# Fitting a minibinder to an MPN domain

How do you cover an oily patch when its border is charged? That is the problem on this MPN domain-containing protein from Chryseobacterium, where hydrophobic helical surfaces lie beside both acidic and basic side chains. All structures and binding effects here come from computation, and none is a laboratory measurement.

Target sequence: MANTINEIIIIYSREFISDRSFVKNSSDAYRYFFKSWNKETIELFEEFKIILLNNASEILGIYTVSKGGVSSTVVEIKHIMFIALKTNSSSIILAHNHPSGNLKPSSADLKLTERINDACKIMDINLTDHIILGRESYCSFKDDGYL

Starting binder, 94 residues: MIYTYKVKDITIEVEIVSDEENIADAIVKLGKNSTAYLTAYIDENGIIEYDAEVENPDPDVDDDLLDLAALAVLKTAYQRQRAAERELERRRNQ

Co-folded model of the target and the binder:
Amino acid sequence: MANTINEIIIIYSREFISDRSFVKNSSDAYRYFFKSWNKETIELFEEFKIILLNNASEILGIYTVSKGGVSSTVVEIKHIMFIALKTNSSSIILAHNHPSGNLKPSSADLKLTERINDACKIMDINLTDHIILGRESYCSFKDDGYL
Amino acid sequence: MIYTYKVKDITIEVEIVSDEENIADAIVKLGKNSTAYLTAYIDENGIIEYDAEVENPDPDVDDDLLDLAALAVLKTAYQRQRAAERELERRRNQ
Repeated sequence: MANTINEIIIIYSREFISDRSFVKNSSDAYRYFFKSWNKETIELFEEFKIILLNNASEILGIYTVSKGGVSSTVVEIKHIMFIALKTNSSSIILAHNHPSGNLKPSSADLKLTERINDACKIMDINLTDHIILGRESYCSFKDDGYL
Repeated sequence: MIYTYKVKDITIEVEIVSDEENIADAIVKLGKNSTAYLTAYIDENGIIEYDAEVENPDPDVDDDLLDLAALAVLKTAYQRQRAAERELERRRNQ
């Protein structure tokens, strides 16, 4: 299966992002996530990704945390925190898609986000947003009051 | 030295017993009455794991809290190692 350490190395490399890129709002986050997303499967499989940011809101990397089945995706919170620790990230943005196209957060989405936020507080990392992606639009947890 | 972390209404107090690059042993006070003797480490795949022996487990000490405790232990150890590196660098520059 995919080597988690190799994926970390790929995401951490600034060669992955040829231009310096900054996230100032949810629209920026959606754009960068969507560019990285597999458009052929966005309506078939759930994926869960993170963007790691420095203090200037510059993207340090984009990492795919989980690729899963149609109805669920396994997210390992300790893995996310390891990546954030080793990259000296100051903040993190989460994203996942719903194959159905429904942009409303599920109760499971809310619980997972709370657990990640609790871990972020331990790590002194700011969880700034969680994006649910659709093909043409998105939900921002921060903008919609879930964070 | 004891490092304190708060998550919601729960306090996690970490005292590092020993540490190396990817592993730390700590005494961790959790909530009111619980003490965990916790080894936190990063395995060959880059995943954080831990072993914990918990004395006087309060009802609030669940797997989620132990996960947070392991993160706190590794963060504390990392900060101590970074501080030691900066001190060594400062001495070399004198």

Every mutation is in the binder, and each candidate is built on and compared with the current lead, initially the starting design.

## The strand edge and the hydrophobic center

The first candidate is I47T, at a strand position where isoleucine has no persistent target contact. Predicted affinity decreases. Threonine only grazes target E76, and the contacts do not explain the loss.

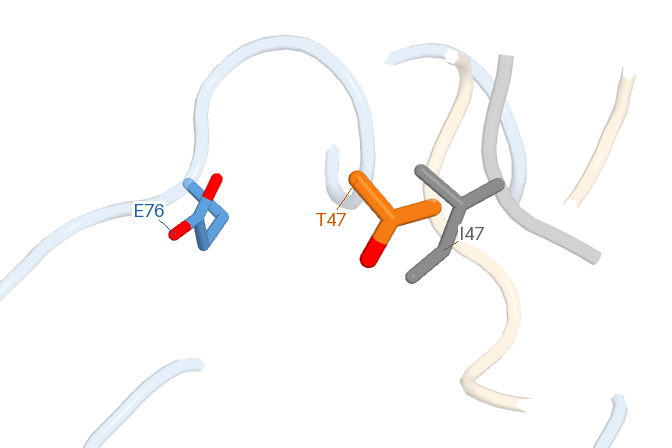
I47T near target E76, with the old side chain gray, the new one orange and target residues blue. These views use one predicted model apiece and draw its polar contacts as dashes; the description keeps to bonds found in a majority of the models.

L71Y/K75M changes two helix residues. L71 rests against target M81, A119 and M123, while K75 touches M123 and hydrogen-bonds to the I122 backbone. The pair is predicted to weaken binding sharply, and no reliable complex emerges. Tyrosine may crowd the leucine's space, and methionine cannot donate lysine's hydrogen bond.

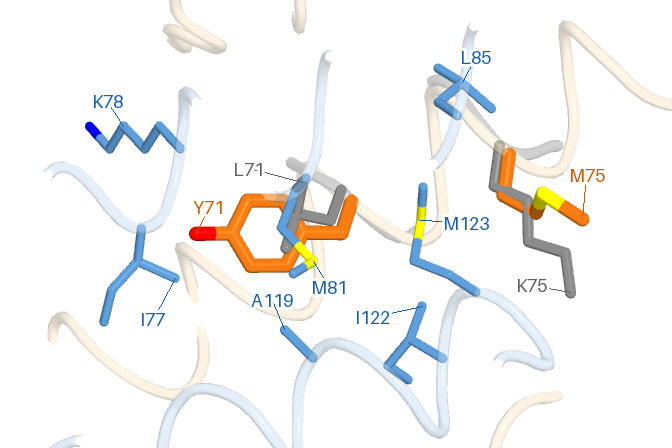
L71Y/K75M with target K78, M81, L85, A119, I122 and M123.

In Y5W/E44M, the strand tyrosine being replaced lies on target I122, and the loop glutamate brushes target I5. Predicted affinity falls steeply, with the binder's placement uncertain. Tryptophan could be too bulky, though either mutation may be responsible.

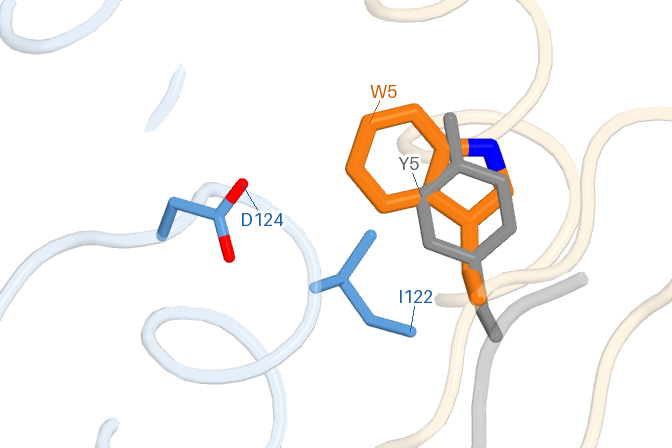
Y5W, overlaid on the earlier pose, with target I122 and D124.

Next is I48V/A72D. Strand residue I48 contacts target K78 and F82, and helix residue A72 just reaches I122. Modelled binding is much weaker, without a dependable pose. Valine offers less hydrophobic surface and aspartate puts charge beside a nonpolar patch, so both are plausible causes.

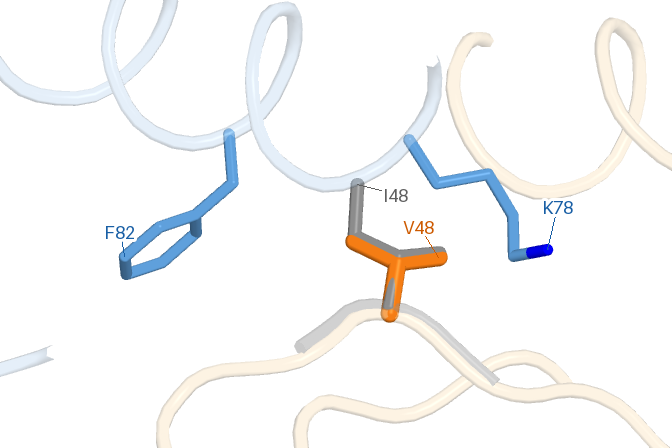
I48V, overlaid on the earlier pose, with target K78 and F82.

## The acidic rim and the I122 face

K8L replaces a loop lysine that leans on target E114 and forms salt bridges with E114 and D118. This is predicted to weaken binding greatly, leaving no trustworthy docking. Leucine cannot pair with carboxylates, which suggests that the positive charge matters.

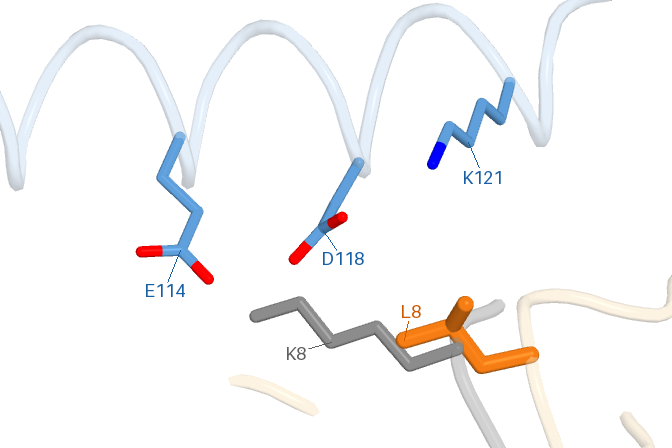
K8L with target E114, D118 and K121.

Y5F/K75S alters the ring on target I122 and the lysine that touches M123 and bonds to the I122 backbone. Predicted affinity drops, and the pose is again uncertain. Serine is probably too short to cover M123, but the lost tyrosine hydroxyl could also count.

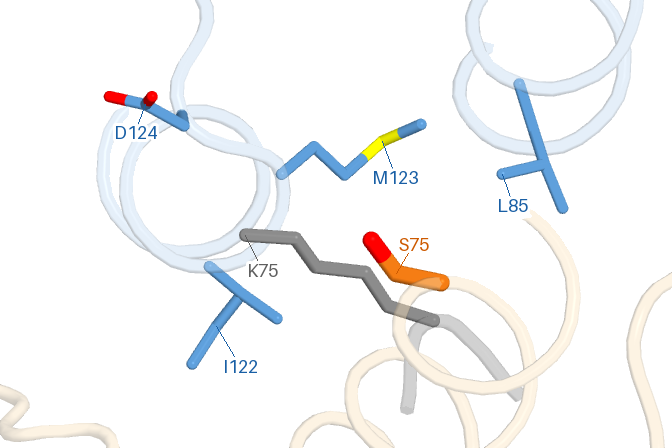
K75S with target L85, I122, M123 and D124.

I47T/K75Y combines the earlier strand mutation, where isoleucine has no stable contact, with another replacement for the lysine at target I122 and M123. It is predicted to strengthen binding and becomes the current lead. Y75 spreads across target L85, I122 and M123, while T47 grazes E76. Since I47T alone is unfavorable, the ring's broad hydrophobic coverage is the likely benefit.

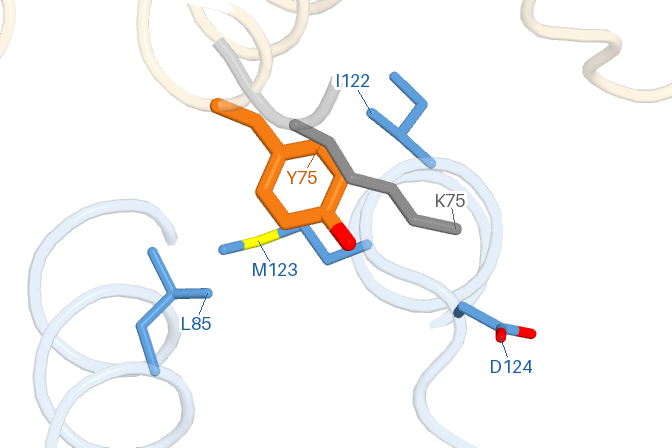
K75Y with target L85, I122, M123 and D124.

K8R/N22G changes the lysine paired with target E114 and D118, plus a loop asparagine that skims N3 and N6. Predicted affinity is essentially unchanged, so the lead stays. Arginine keeps the salt bridges, consistent with charge being what matters, while G22 makes no lasting contact. Elsewhere, binder Y75 and Y78 gain hydrogen bonds to the target's M123 backbone and N88, respectively, and L71 loses contact with M123.

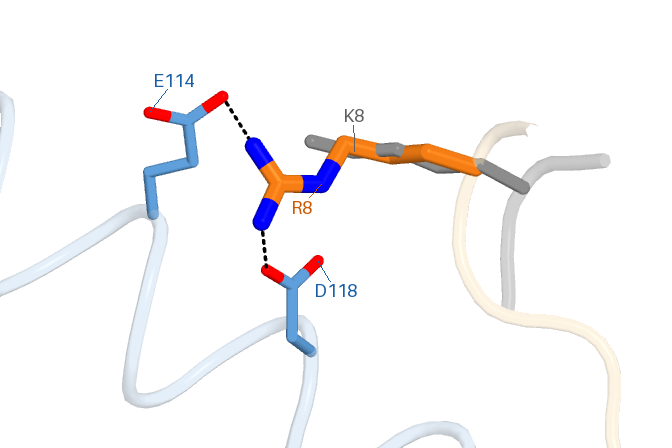
K8R with target E114 and D118.

L68F swaps a helix leucine lying against target D118, A119 and I122. Predicted affinity increases, making this the current lead. Phenylalanine meets the same residues, and binder Y75 gains a hydrogen bond to the target's M123 backbone. The ring probably fills the space over little A119 more completely.

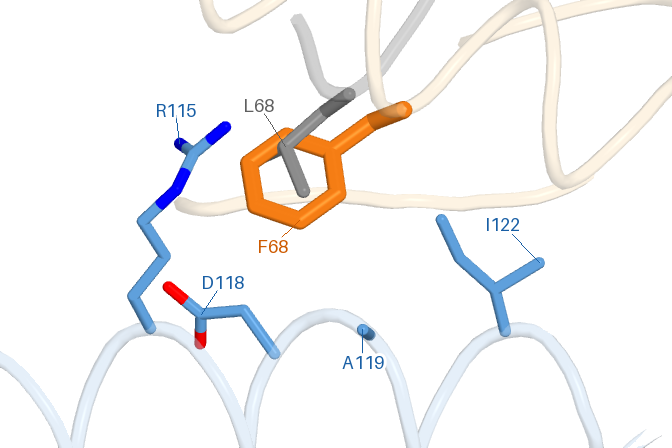
L68F with target R115, D118, A119 and I122.

K8Q/I42V affects the salt bridges to target E114 and D118 and a strand contact with F82. The combination is predicted to weaken binding. V42 still touches F82, but Q8 manages only a hydrogen bond to D118. That fits a need for charge at position 8, although the smaller valine may contribute.

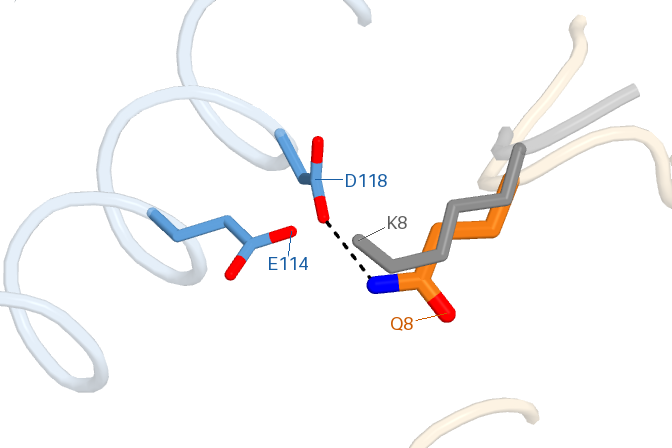
K8Q with target E114 and D118.

## Around target K78, M81 and the N-terminal helix

E49K reverses the charge of a strand residue that, in the current lead, forms a salt bridge with target K78. A large decrease in predicted affinity follows. K49 finds no stable partner, binder I48 trades target M81 for K78, and binder R82 loses its hydrogen bond to N88. Repulsion between the lysines is a likely cause.

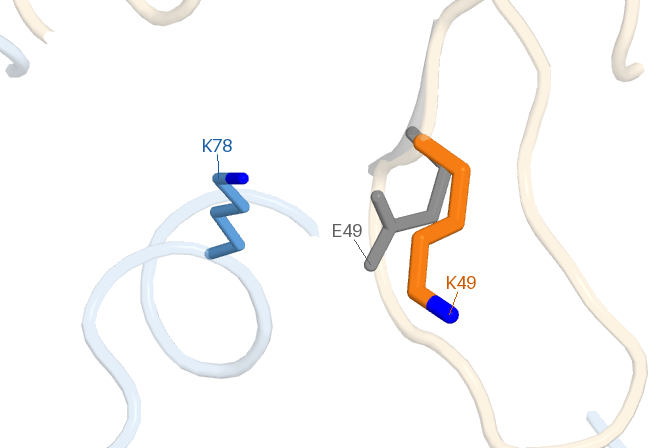
E49K with target K78.

I23Y/L71W pairs a strand position lacking regular target contact with the leucine nestled among target M81, A119, I122 and M123. Binding is predicted to weaken severely, and no convincing pose forms. Both aromatics tried at 71 accompany large losses, hinting at limited room, though neither is tested alone.

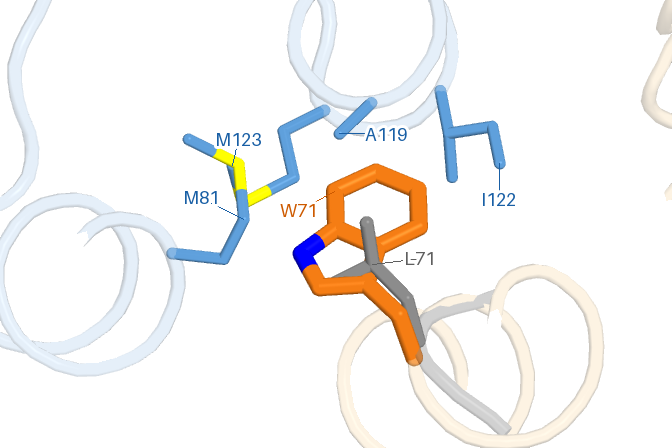
L71W, overlaid on the earlier pose, with target M81, A119, I122 and M123.

E21R replaces a loop glutamate that hydrogen-bonds to target N3. Predicted affinity plunges, and the model cannot place the binder reliably. Losing that bond, or bringing positive charge near target K86, might explain it.

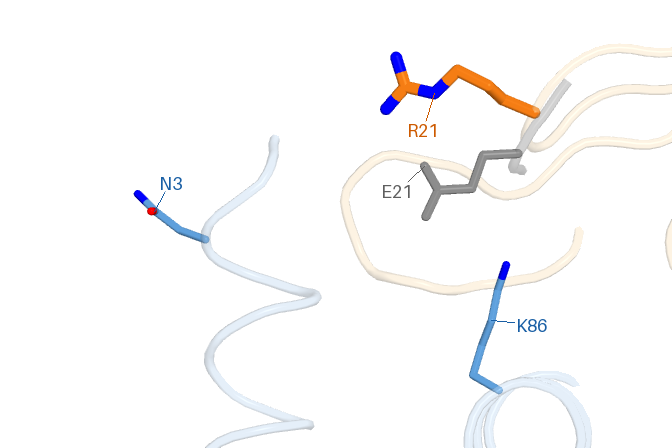
E21R with target N3 and K86.

T47Y changes a threonine that now sits against target K78. It is predicted to weaken binding substantially and yields no secure pose. Isoleucine and threonine are both compact and beta-branched, so this strand position may not accommodate a long aromatic.

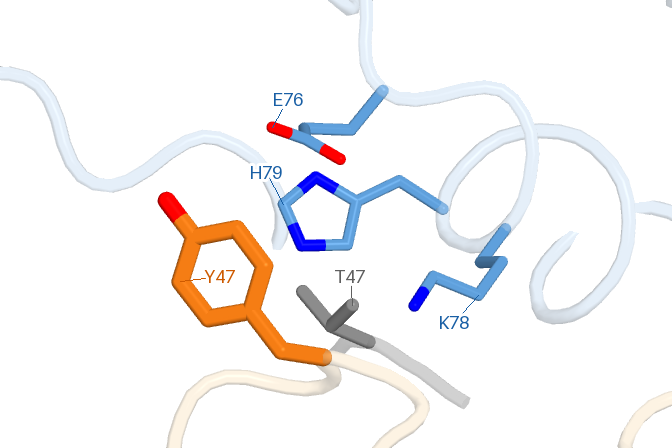
T47Y with target E76, K78 and H79.

E44I mutates a loop residue in glancing contact with target I5 and N6. Computed affinity goes down. Isoleucine merely brushes target I5 and I9, while binder E21 and N22 lose their hydrogen bonds to N3. The faint hydrophobic contact apparently fails to compensate.

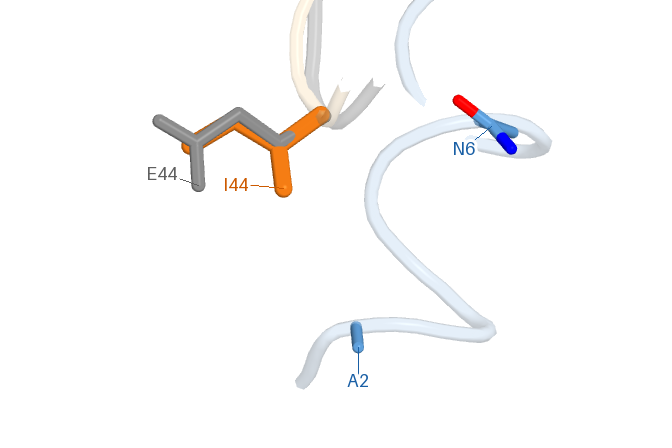
E44I with target A2 and N6.

## The polar border and the binder helix

N22G/F68L changes an asparagine now hydrogen-bonded to target N3 and K86, and the ring over D118, A119 and I122. Predicted affinity decreases. L68 keeps those neighbors, G22 has no steady partner, and the binder shifts. Its I48 backbone gains a bond to target K78, but the binder's E21, G46 and T47 lose their links to N3, H79 and K78, respectively. Undoing L68F probably hurts, and the asparagine's lost bonds may add to the cost.

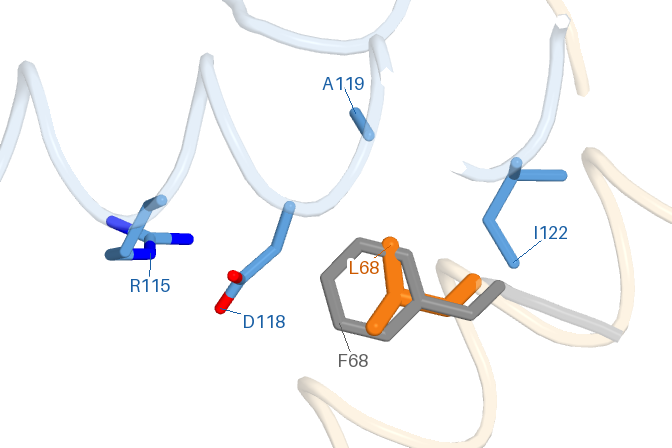
F68L with target R115, D118, A119 and I122.

D43Y/G46H replaces two strand residues: an aspartate just touching target N6 and a glycine whose backbone bonds to H79. The pair is predicted to weaken binding markedly. Y43 makes no persistent contact, while H46 presses on target H79 and F82. The pose moves, bringing binder I48 against target K78 and breaking the E21 and N22 bonds to the target. A side chain at 46 may wedge the surfaces apart, though D43Y cannot be excluded.

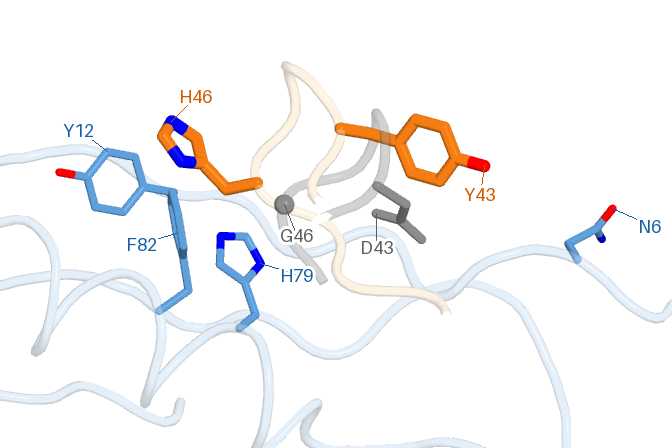
G46H and D43Y with target N6, Y12, H79 and F82.

D64E/Y78V changes a helix aspartate paired with target R115 and a helix tyrosine resting on L85. Predicted affinity rises, and this becomes the current lead. E64 keeps the salt bridge and also lies along R115, V78 still touches L85, and binder R82 now rests against N88. Glutamate's reach may help, or valine may let the helix settle closer; the two effects are not separated.

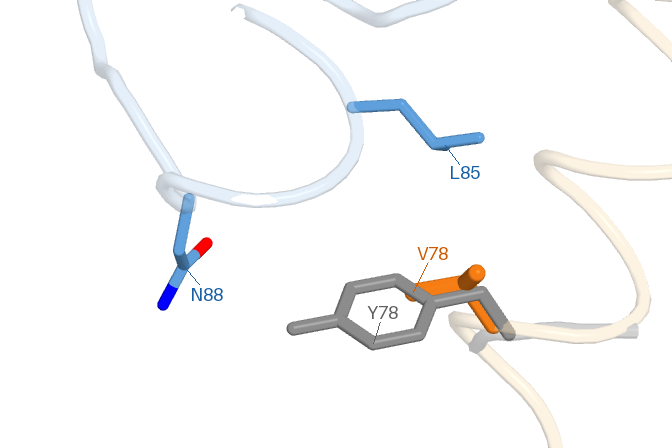
Y78V with target L85 and N88.

## What this target wants

The best design overall carries I47T/D64E/L68F/K75Y/Y78V. It has a confidently modelled interface and is predicted to bind far more strongly than the start.

Final binder sequence: MIYTYKVKDITIEVEIVSDEENIADAIVKLGKNSTAYLTAYIDENGTIEYDAEVENPDPDVDDELLDFAALAVLYTAVQRQRAAERELERRRNQ

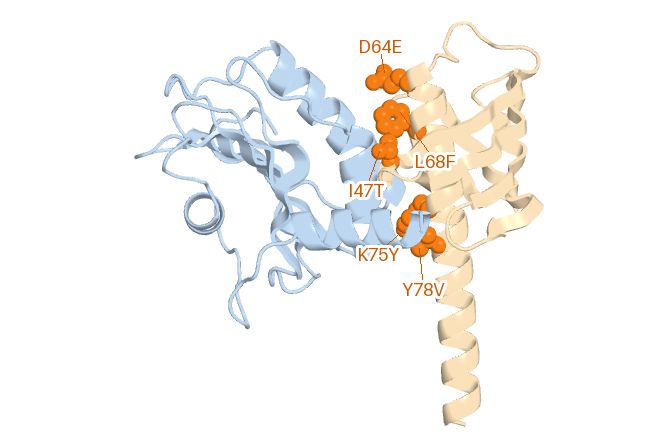
The final complex, with the target pale blue, the binder pale orange and side chains that differ from the start as orange spheres.

The predictions favor a hydrophobic helix face fitted to target M81, L85, A119, I122 and M123: aromatics at binder 68 and 75, leucine at 71, and valine sufficing at 78. On the strands, they support retaining binder Y5 and V7 against target I122, I42 and I48 against F82, and a compact residue at 47. Glycine at 46 leaves a backbone bond to target H79.

Around that center, they favor complementary charges: lysine or arginine at binder 8 for target E114 and D118, glutamate at 64 for R115, and acids at 49 and 67 for K78. Binder E21 and N22 offer polar partners for the target's N3 and K86 region, as R82 does for N88.

Avoid neutralizing position 8, reversing the charge at 21 or 49, or putting tyrosine at 47, since each alone sharply lowers predicted affinity. Isoleucine at 44 is also disfavored. Added bulk at 5, 46 or 71 and aspartate at 72 look risky too, though that evidence comes only from paired mutations.